Minibinder variants against pre-mRNA-splicing factor 38

The target is pre-mRNA-splicing factor 38 from Phaffomycetaceae.

Target sequence: MVGKGIIVDRELSKSTHKGQNSILLIEKIIRERIFDSLYWKQYCFNVNAALILDRCVEIRCVGGLETSGKPMGFICLLVKLIQLMPQREIIEFYLNQGKFKYLKVLAMVFIRLVYRDGGLLKKQLNDYRKVRLYEHGEYKLSYVDEIADKLLNDEMFIGLNLPYMKTNGDDESDDESDGSDEDDSDSD

Starting binder sequence: MTRKEKRELQDEQDDEREERSDKARREFVKAYRKLFEENGNTDDEEALLEVLRKFLKRFDDEDDE

A model of the two together, with the target as the first chain:
């Protein structure tokens, strides 16, 4: 019997990632810890896209799991957004508003995991606002542009594996013999 | 201008914006919760977009002033 309590919350989830439950984008161990957490049960369980927004604007730190294994609010809200799969216009609105910087960072990570749109993330490299980040057992200062850079270039962020993402200028579009034709052969 | 210098310039602006953003966040949360109480917790994403257009854009404009 698969989680009857989870079945009630399942009524709010959308299967929008190629016909699969979007929550499967998150590793099982991580999503089980999140669903068992007090934060999820109190602020995320049975909550819709409209109601979750006021919790998203109250976040004051970017982070995944604490060293104890306890999920932070940021990753719980991120996973809730992935479960809900709100319209792209809503996610892009969160990304482009200037008031709530942690709401923007939530949108950035969502975009990286779901849309995998590197061009949209590259536009965030000019946002130098500082944010608190929990990483590797400690709270530290980071910046929106630094997080965008991590999302573009690293294999993991806050304990989440970042999926393959084709970026602008991938080899196929460069291939028009730009650097490859001559450089390969010689070239050196 | 170096990245450090750009971050330092932004930091000066950020302190003022943080105070306004905290006030705007509290005002947004109060108004948003009142909307849910009056309308019985709608799932309507179009209603959410309408709120976003009114409140978040308004707050962005106040920051720039």
């Amino acid at each position: 019997m698969v989680g009857k309590g989870i079945i009630v919350d399942r009524e709010l989830s959308k299967s929008t990632h190629k016909g699969q439950n979007s929550i499967l984008l998150i590793e099982k161990i991580i999503r089980e810890r999140i669903f068992d957490s007090l934060y999820w049960k109190q602020y995320c369980f049975n909550v819709n896209a409209a109601l979750i927004l006021d919790r998203c604007v109250e976040i004051r730190c970017v982070g995944g799991l604490e060293t104890s294994g306890k999920p932070m609010g940021f990753i719980c809200l991120l996973v809730k957004l992935i479960q809900l799969m709100p319209q792209r216009e809503i996610i892009e609105f969160y990304l482009n508003q200037g008031k709530f910087k942690y709401l923007k960072v939530l949108a950035m990570v969502f975009i990286r995991l779901v849309y995998r749109d590197g061009g949209l993330l590259k536009k965030q490299l000019n946002d130098y606002r500082k944010v608190r980040l929990y990483e590797h057992g400690e709270y530290k200062l980071s910046y929106v542009d630094e997080i965008a850079d991590k999302l573009l270039n690293d294999e993991m962020f806050i304990g989440l594996n970042l999926p393959y993402m084709k970026t602008n200028g991938d080899d196929e579009s460069d291939d028009e013999s730009d650097g490859s034709d001559e450089d390969d052969s010689d070239s050196d | 201008m170096t990245r450090k210098e750009k971050r330092e310039l932004q930091d000066e602006q950020d302190d003022e914006r943080e105070e306004r953003s905290d006030k705007a966040r509290r005002e947004f949360v109060k108004a948003y919760r009142k909307l849910f109480e009056e309308n019985g917790n709608t799932d309507d994403e179009e209603a959410l977009l309408e709120v976003l257009r009114k409140f978040l854009k308004r707050f962005d404009d106040e920051d720039d002033e």

All structures and binding effects described here are computed predictions, not experimental results.

The starting binder serves as the template until a variant improves on it. The first variant is Glu45Lys/Leu52Lys, both in the binder's second helix. Glu45 hydrogen-bonds to the target's Gln87, and Leu52 rests against its Leu53, Phe93 and Tyr94. The predicted effect is negative. No reliable binding pose emerges, possibly because a charged lysine suits the hydrophobic patch around Leu52 poorly, though either replacement could be responsible.

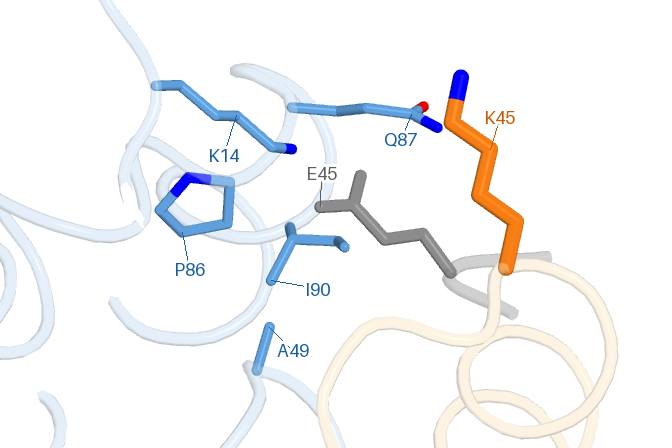
Glu45Lys overlaid on the template's pose, with the old side chain gray, the new one orange and target residues including Pro86, Gln87 and Ile90 blue. The close-ups each come from a single predicted structure, whose polar contacts are dashed; the text counts only contacts that most of the models share.

Tyr32Ser alters a first-helix residue that lies against the target's Ala50 and Leu53 and hydrogen-bonds to the Ala50 backbone. The predicted effect is neutral, and the template stays. The variant's pose is uncertain, however, so this is weak evidence that the ring is dispensable.

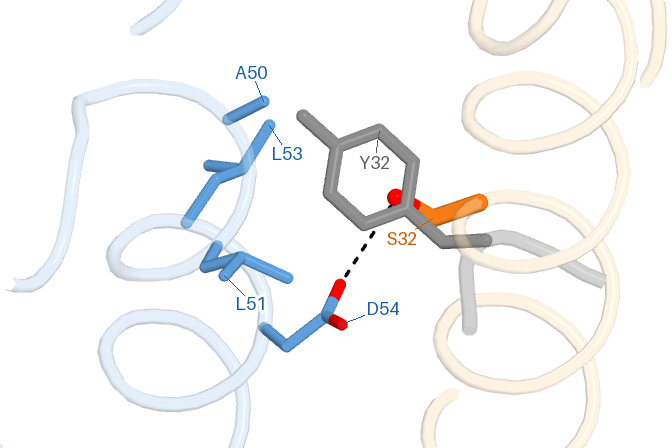
Tyr32Ser with target Ala50, Leu51, Leu53 and Asp54.

Ser21Glu/Val29His also falls in the first helix, where Ser21 grazes the target's Lys99 and Val29 touches its Asp54. Here the predicted effect is positive, and the variant becomes the template. Glu21 reaches target Phe100, while His29 hydrogen-bonds to Asp54 and Glu58. Longer polar side chains may fit these sites better, but their contributions cannot be separated.

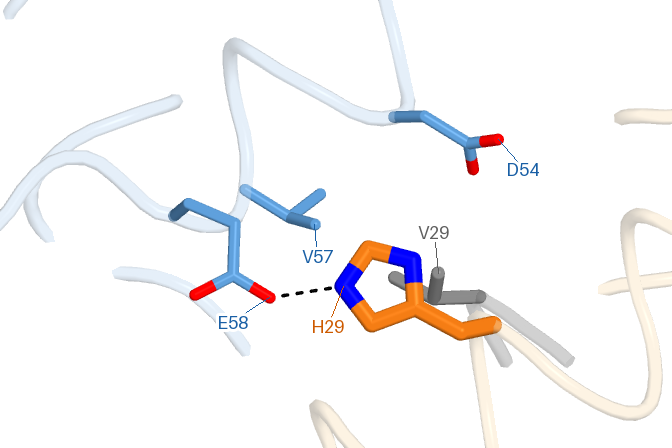
Val29His with target Asp54, Val57 and Glu58.

In Glu18Ser/Phe59Asn, the replaced residues are a glutamate paired with the target's Lys101 and a phenylalanine leaning on its Lys99. The predicted effect is neutral, so neither replacement is kept. Both positions lose touch with the target, while other contacts shift. The original interactions may be minor, or offset by new ones such as binder Arg53 against target Phe93.

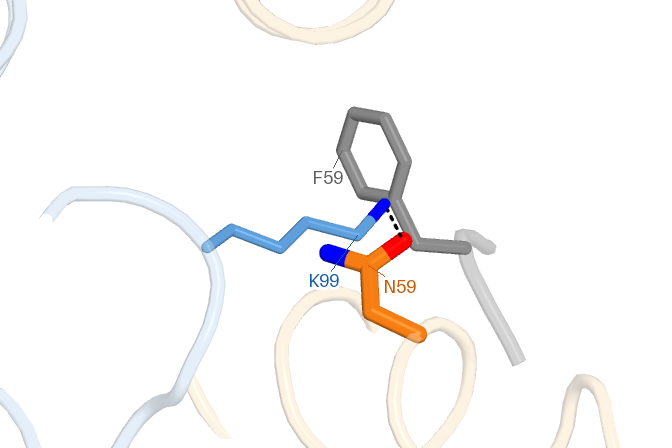
Phe59Asn with target Lys99.

Tyr32Trp/Leu48Trp enlarges two residues that meet the target's Ala50, with Leu48 also touching Ala49 and Ile90. Again the predicted effect is neutral, and the template is unchanged. Trp32 keeps the packing on Ala50, Leu53 and Asp54 without the hydrogen bond, and Trp48 touches only Ala50. The extra bulk seems tolerated but finds no new partners.

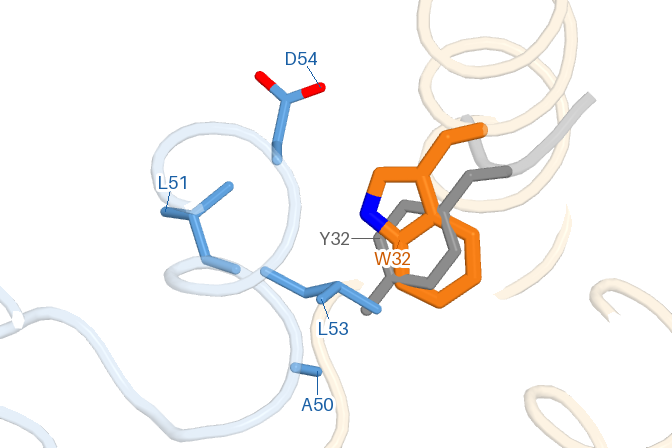
Tyr32Trp with target Ala50, Leu51, Leu53 and Asp54.

Next comes Arg7Thr/Phe28Glu. Arg7 lies against the target's Tyr128 and Tyr143 and forms a salt bridge with Asp145, while Phe28 covers its Leu53, Val57 and Phe100. The predicted effect is strongly negative. The binder has no dependable pose. Threonine cannot form the salt bridge and glutamate brings charge to a nonpolar surface, so either could explain the loss.

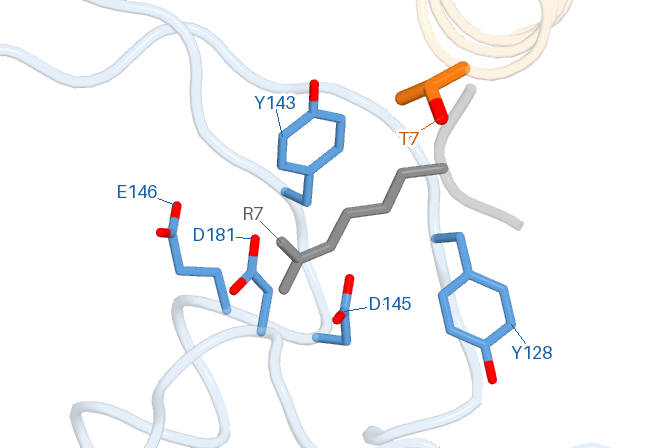
Arg7Thr overlaid on the template's pose near target Tyr128, Tyr143 and Asp145.

Asp14Asn/Asp22Glu/Leu52Phe/Arg53Lys spans both helices. Asp14, Asp22 and Arg53 form salt bridges with the target's Lys130, Arg60 and Glu89, respectively, and Leu52 touches its Ile90, Phe93 and Tyr94. The predicted effect is positive, and all four enter the template. Phe52 nestles among target Leu53, Phe93, Tyr94, Phe100 and Leu103. Glu22 keeps its salt bridge, Asn14 only brushes Lys130, and Lys53 lies on Phe93. Fuller hydrophobic packing is a plausible cause, although Phe52 is not tested alone.

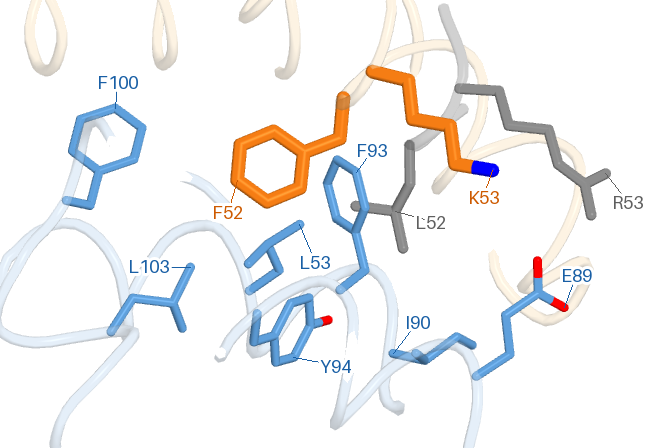
Leu52Phe and Arg53Lys with target residues including Glu89, Phe93, Tyr94, Phe100 and Leu103.

Glu18Pro/Glu46Ala replaces the partner of the target's Lys101 and a residue that skims its Gln87. This has a negative predicted effect. Neither new residue holds a contact. Since a variant with Ser18 gives up the same salt bridge without a net cost, proline's tendency to distort a helix is a likelier explanation, though Ala46 may contribute.

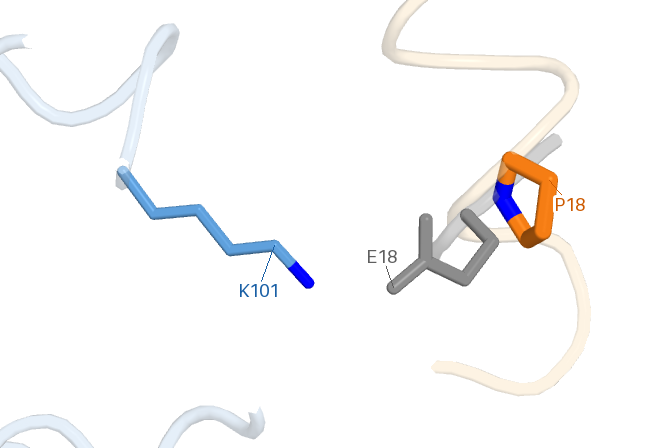
Glu18Pro with target Lys101.

With Arg3Trp/Lys53Asp, the changes fall on an arginine paired with the target's Asp149 and a lysine resting on its Phe93. The predicted effect is negative. Trp3 makes only a glancing contact with target Asp145, and Asp53 stays on Phe93. Both replacements remove positive charge near acidic target residues, which may be the cost.

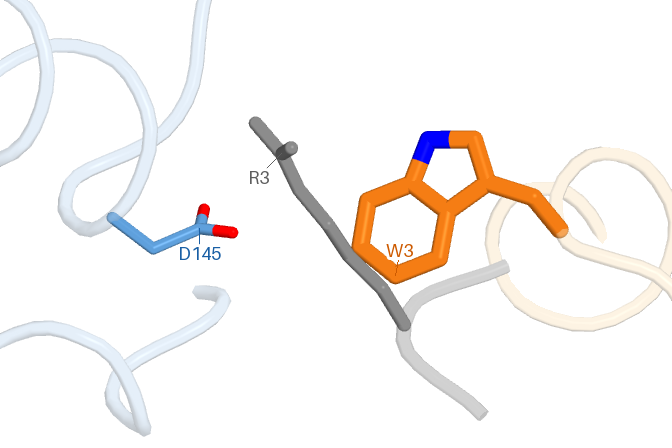
Arg3Trp near target Asp145, with the old binder overlaid on the new pose.

Glu21Arg/Leu49Phe changes one residue in each helix. Glu21 touches the target's Phe100 and hydrogen-bonds to the Lys101 backbone, and Leu49 sits on its Ile90 and Phe93. A large negative effect is predicted, with no trustworthy pose. Arginine may be repelled by target Lys99 and Lys101, or phenylalanine may not fit the leucine's space.

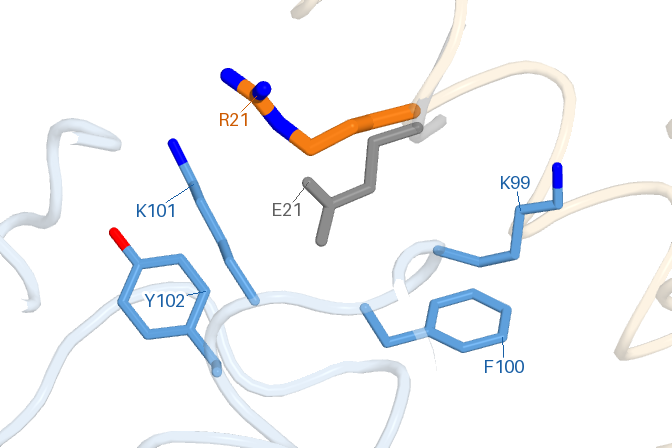
Glu21Arg with target Lys99, Phe100, Lys101 and Tyr102.

Lys4Glu/Tyr32Val combines a position that has no lasting target contact with the tyrosine lying on the target's Ala50, Leu53 and Asp54. The predicted effect is strongly negative. Glu4 also makes no contact, and Val32 reaches only Asp54. Lost packing and valine's low helix propensity are possible causes, and the latter could help explain why the even smaller serine is neutral in the starting binder.

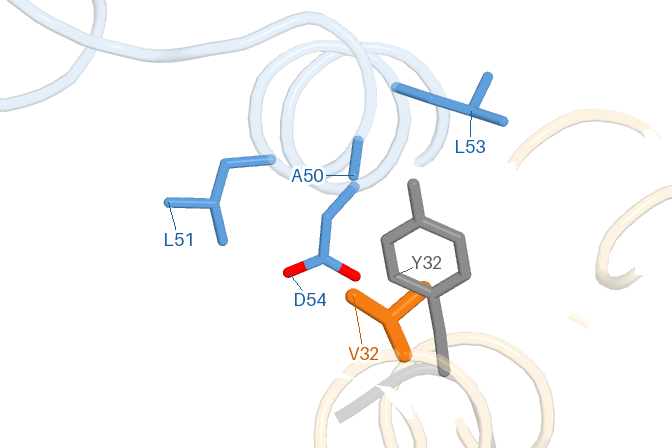
Tyr32Val with target Ala50, Leu51, Leu53 and Asp54.

Glu18Gln/Tyr32Val makes the same replacement of the tyrosine while neutralizing the glutamate paired with the target's Lys101. Its predicted effect is also strongly negative, and the pose is unresolved. Val32 is common to both variants, making it the main suspect.

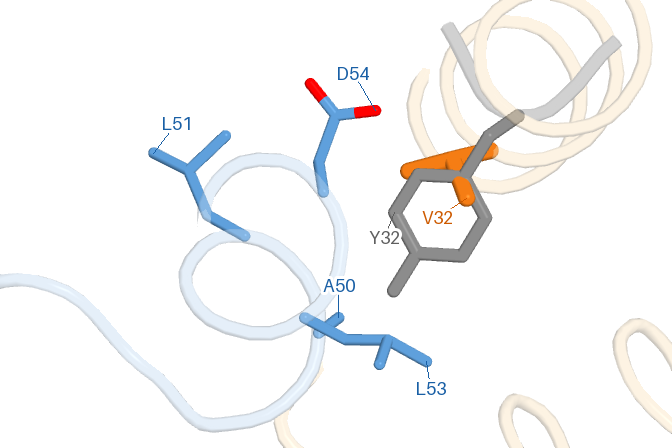
Tyr32Val in this variant, with target Ala50, Leu51, Leu53 and Asp54.

In Glu21Tyr/Glu22Leu/Glu46His/Leu49Gly, the original residues contact, in order, the target's Phe100 and Lys101, Arg60, Gln87 (faintly), and Ile90 and Phe93. The predicted effect is markedly negative. The model cannot place the binder with confidence. Removing acids from beside a basic surface could be responsible, as could glycine, which offers no side chain for packing and weakens helices.

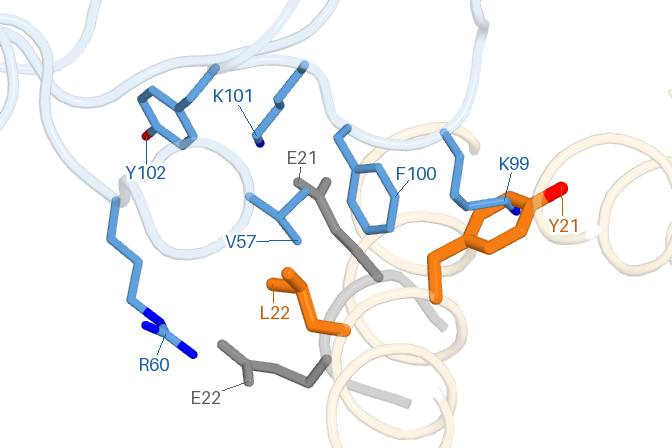
Glu21Tyr and Glu22Leu overlaid on the template's pose near target Arg60, Lys99, Phe100 and Lys101.

Ala24Asn/Arg25Glu/His29Tyr/Thr42Val involves the first helix and the connecting loop. Ala24 touches the target's Lys99 and Phe100, Arg25 hydrogen-bonds to the backbone of its Val57 and Ile59, His29 bonds to Asp54 and Glu58, and Thr42 grazes Asn48 and Ala50. The predicted effect is strongly negative, and no pose is well supported. Among several possible causes, Glu25 cannot donate hydrogen bonds to backbone carbonyls and brings negative charge close to target Glu58.

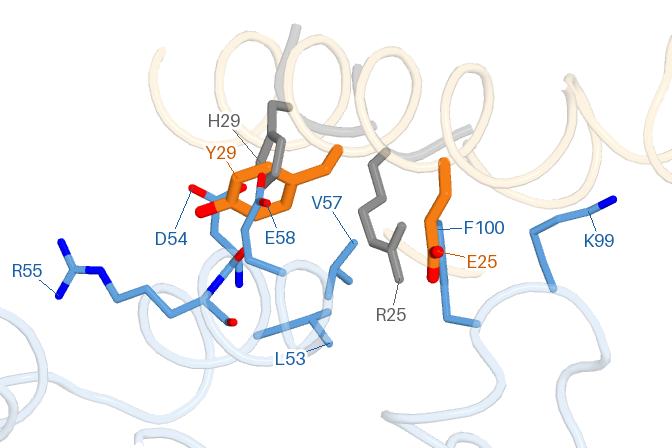
Arg25Glu and His29Tyr overlaid on the template's pose near target Asp54, Val57, Glu58 and Phe100.

Arg25Lys/Glu46Met changes the same backbone-bonding arginine, along with the glutamate at the edge of the target's Gln87. The predicted effect is positive, giving a new template. Lys25 retains the bond to target Ile59 and the packing on Val57 and Phe100. Met46 settles against Gln87 and Ile90, so the gain may come from added nonpolar contact.

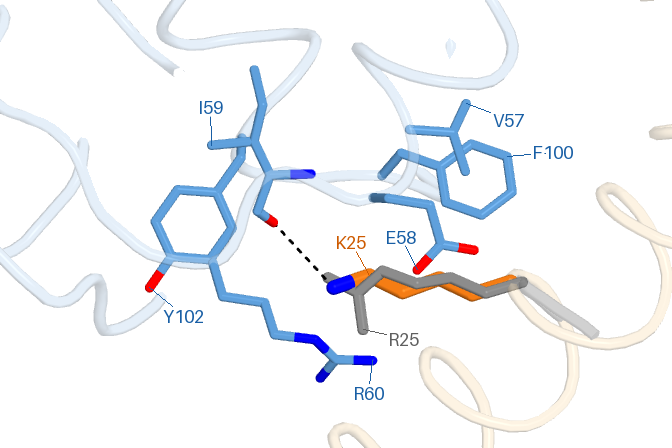
Arg25Lys with target residues including Val57, Ile59, Arg60 and Phe100.

The next variant is Arg3Asn/His29Asn/Tyr32Gln/Met46Phe. Arg3 pairs with the target's Asp145 and Asp149, His29 bonds to Asp54, Tyr32 covers Ala50 and Leu53, and Met46 touches Gln87 and Ile90. Together the replacements have a large negative predicted effect. The pose is too uncertain to read, and the loss of the salt bridges or the tyrosine ring is only a possible explanation.

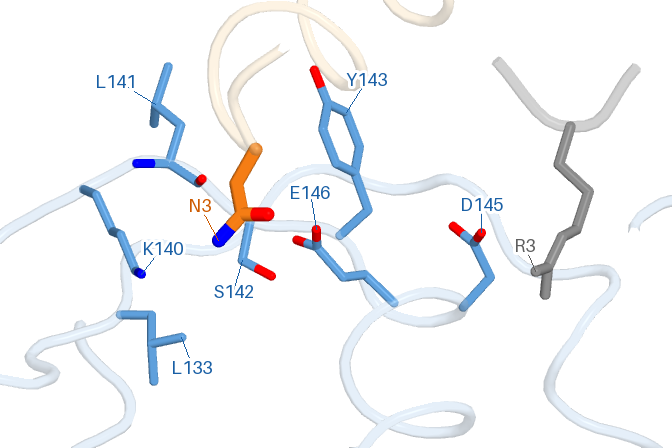
Arg3Asn overlaid on the template's pose near target Tyr143, Asp145 and Glu146.

Lys25Arg/Phe59Met restores arginine where lysine meets the target's Val57, Ile59 and Phe100, and replaces the ring lying on its Lys99. The predicted effect is positive, and both are carried forward. Arg25 bonds to the Val57 backbone, Met59 scarcely reaches Lys99, and binder Phe28 and Leu56 gain contact with target Phe100. That packing may help. With improvements seen in both directions at position 25, neither basic residue is clearly preferred.

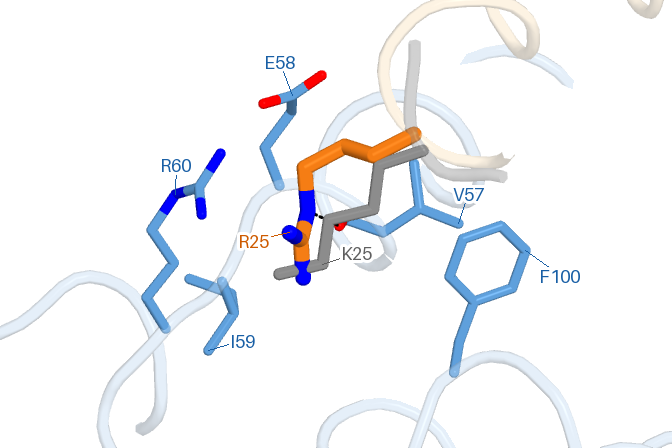
Lys25Arg with target Val57, Glu58, Ile59, Arg60 and Phe100.

Asp11Glu lengthens a first-helix residue that forms a salt bridge with the target's Lys130. On its own, it has a positive predicted effect and is kept. Glu11 preserves the bridge and also lies against the lysine. The extra methylene probably improves its reach, and glutamate generally suits a helix better than aspartate.

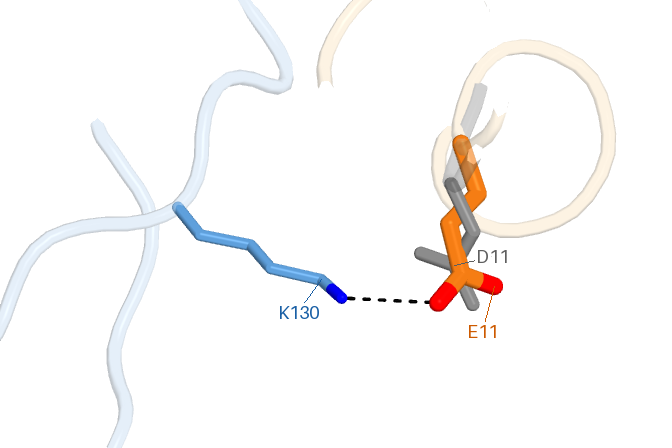
Asp11Glu with target Lys130.

This variant is the best overall, with a confidently modelled interface and a large positive predicted effect relative to the start. It carries Asp11Glu/Asp14Asn/Ser21Glu/Asp22Glu/Val29His/Glu46Met/Leu52Phe/Arg53Lys/Phe59Met.

Final binder sequence: MTRKEKRELQEEQNDEREEREEKARREFHKAYRKLFEENGNTDDEMALLEVFKKFLKRMDDEDDE

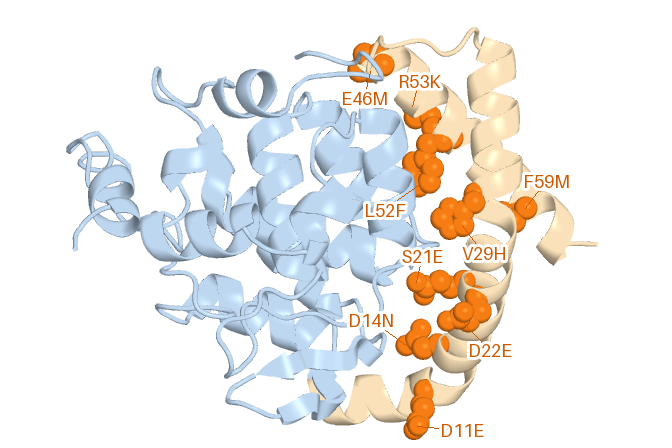
The final complex, with the target pale blue, the binder pale orange and side chains that differ from the start as orange spheres.

For this target, the predictions favor a hydrophobic core flanked by matched charges, although most of the evidence comes from combined replacements. Binder Phe28, Leu49, Phe52 and Leu56 cover the surface formed by target Leu53, Val57, Ile90, Phe93, Tyr94 and Phe100. An aromatic residue at binder position 32 suits target Ala50 and Leu53, and methionine at 46 extends the packing on Ile90.

Around this core, the favored binder has arginines at 3 and 7 facing target Asp145 and Asp149, and glutamates at 11, 21 and 22 near target Lys130, Lys101 and Arg60, respectively. Position 25 takes arginine or lysine to bond with the target backbone. Position 59 appears permissive, and His29 holds no steady contact in the final model.

The predictions argue against charge at binder positions 28 and 52, charge reversals at 21 and 25, removal of Arg3 or Arg7, valine at 32, and proline or glycine at helical interface positions.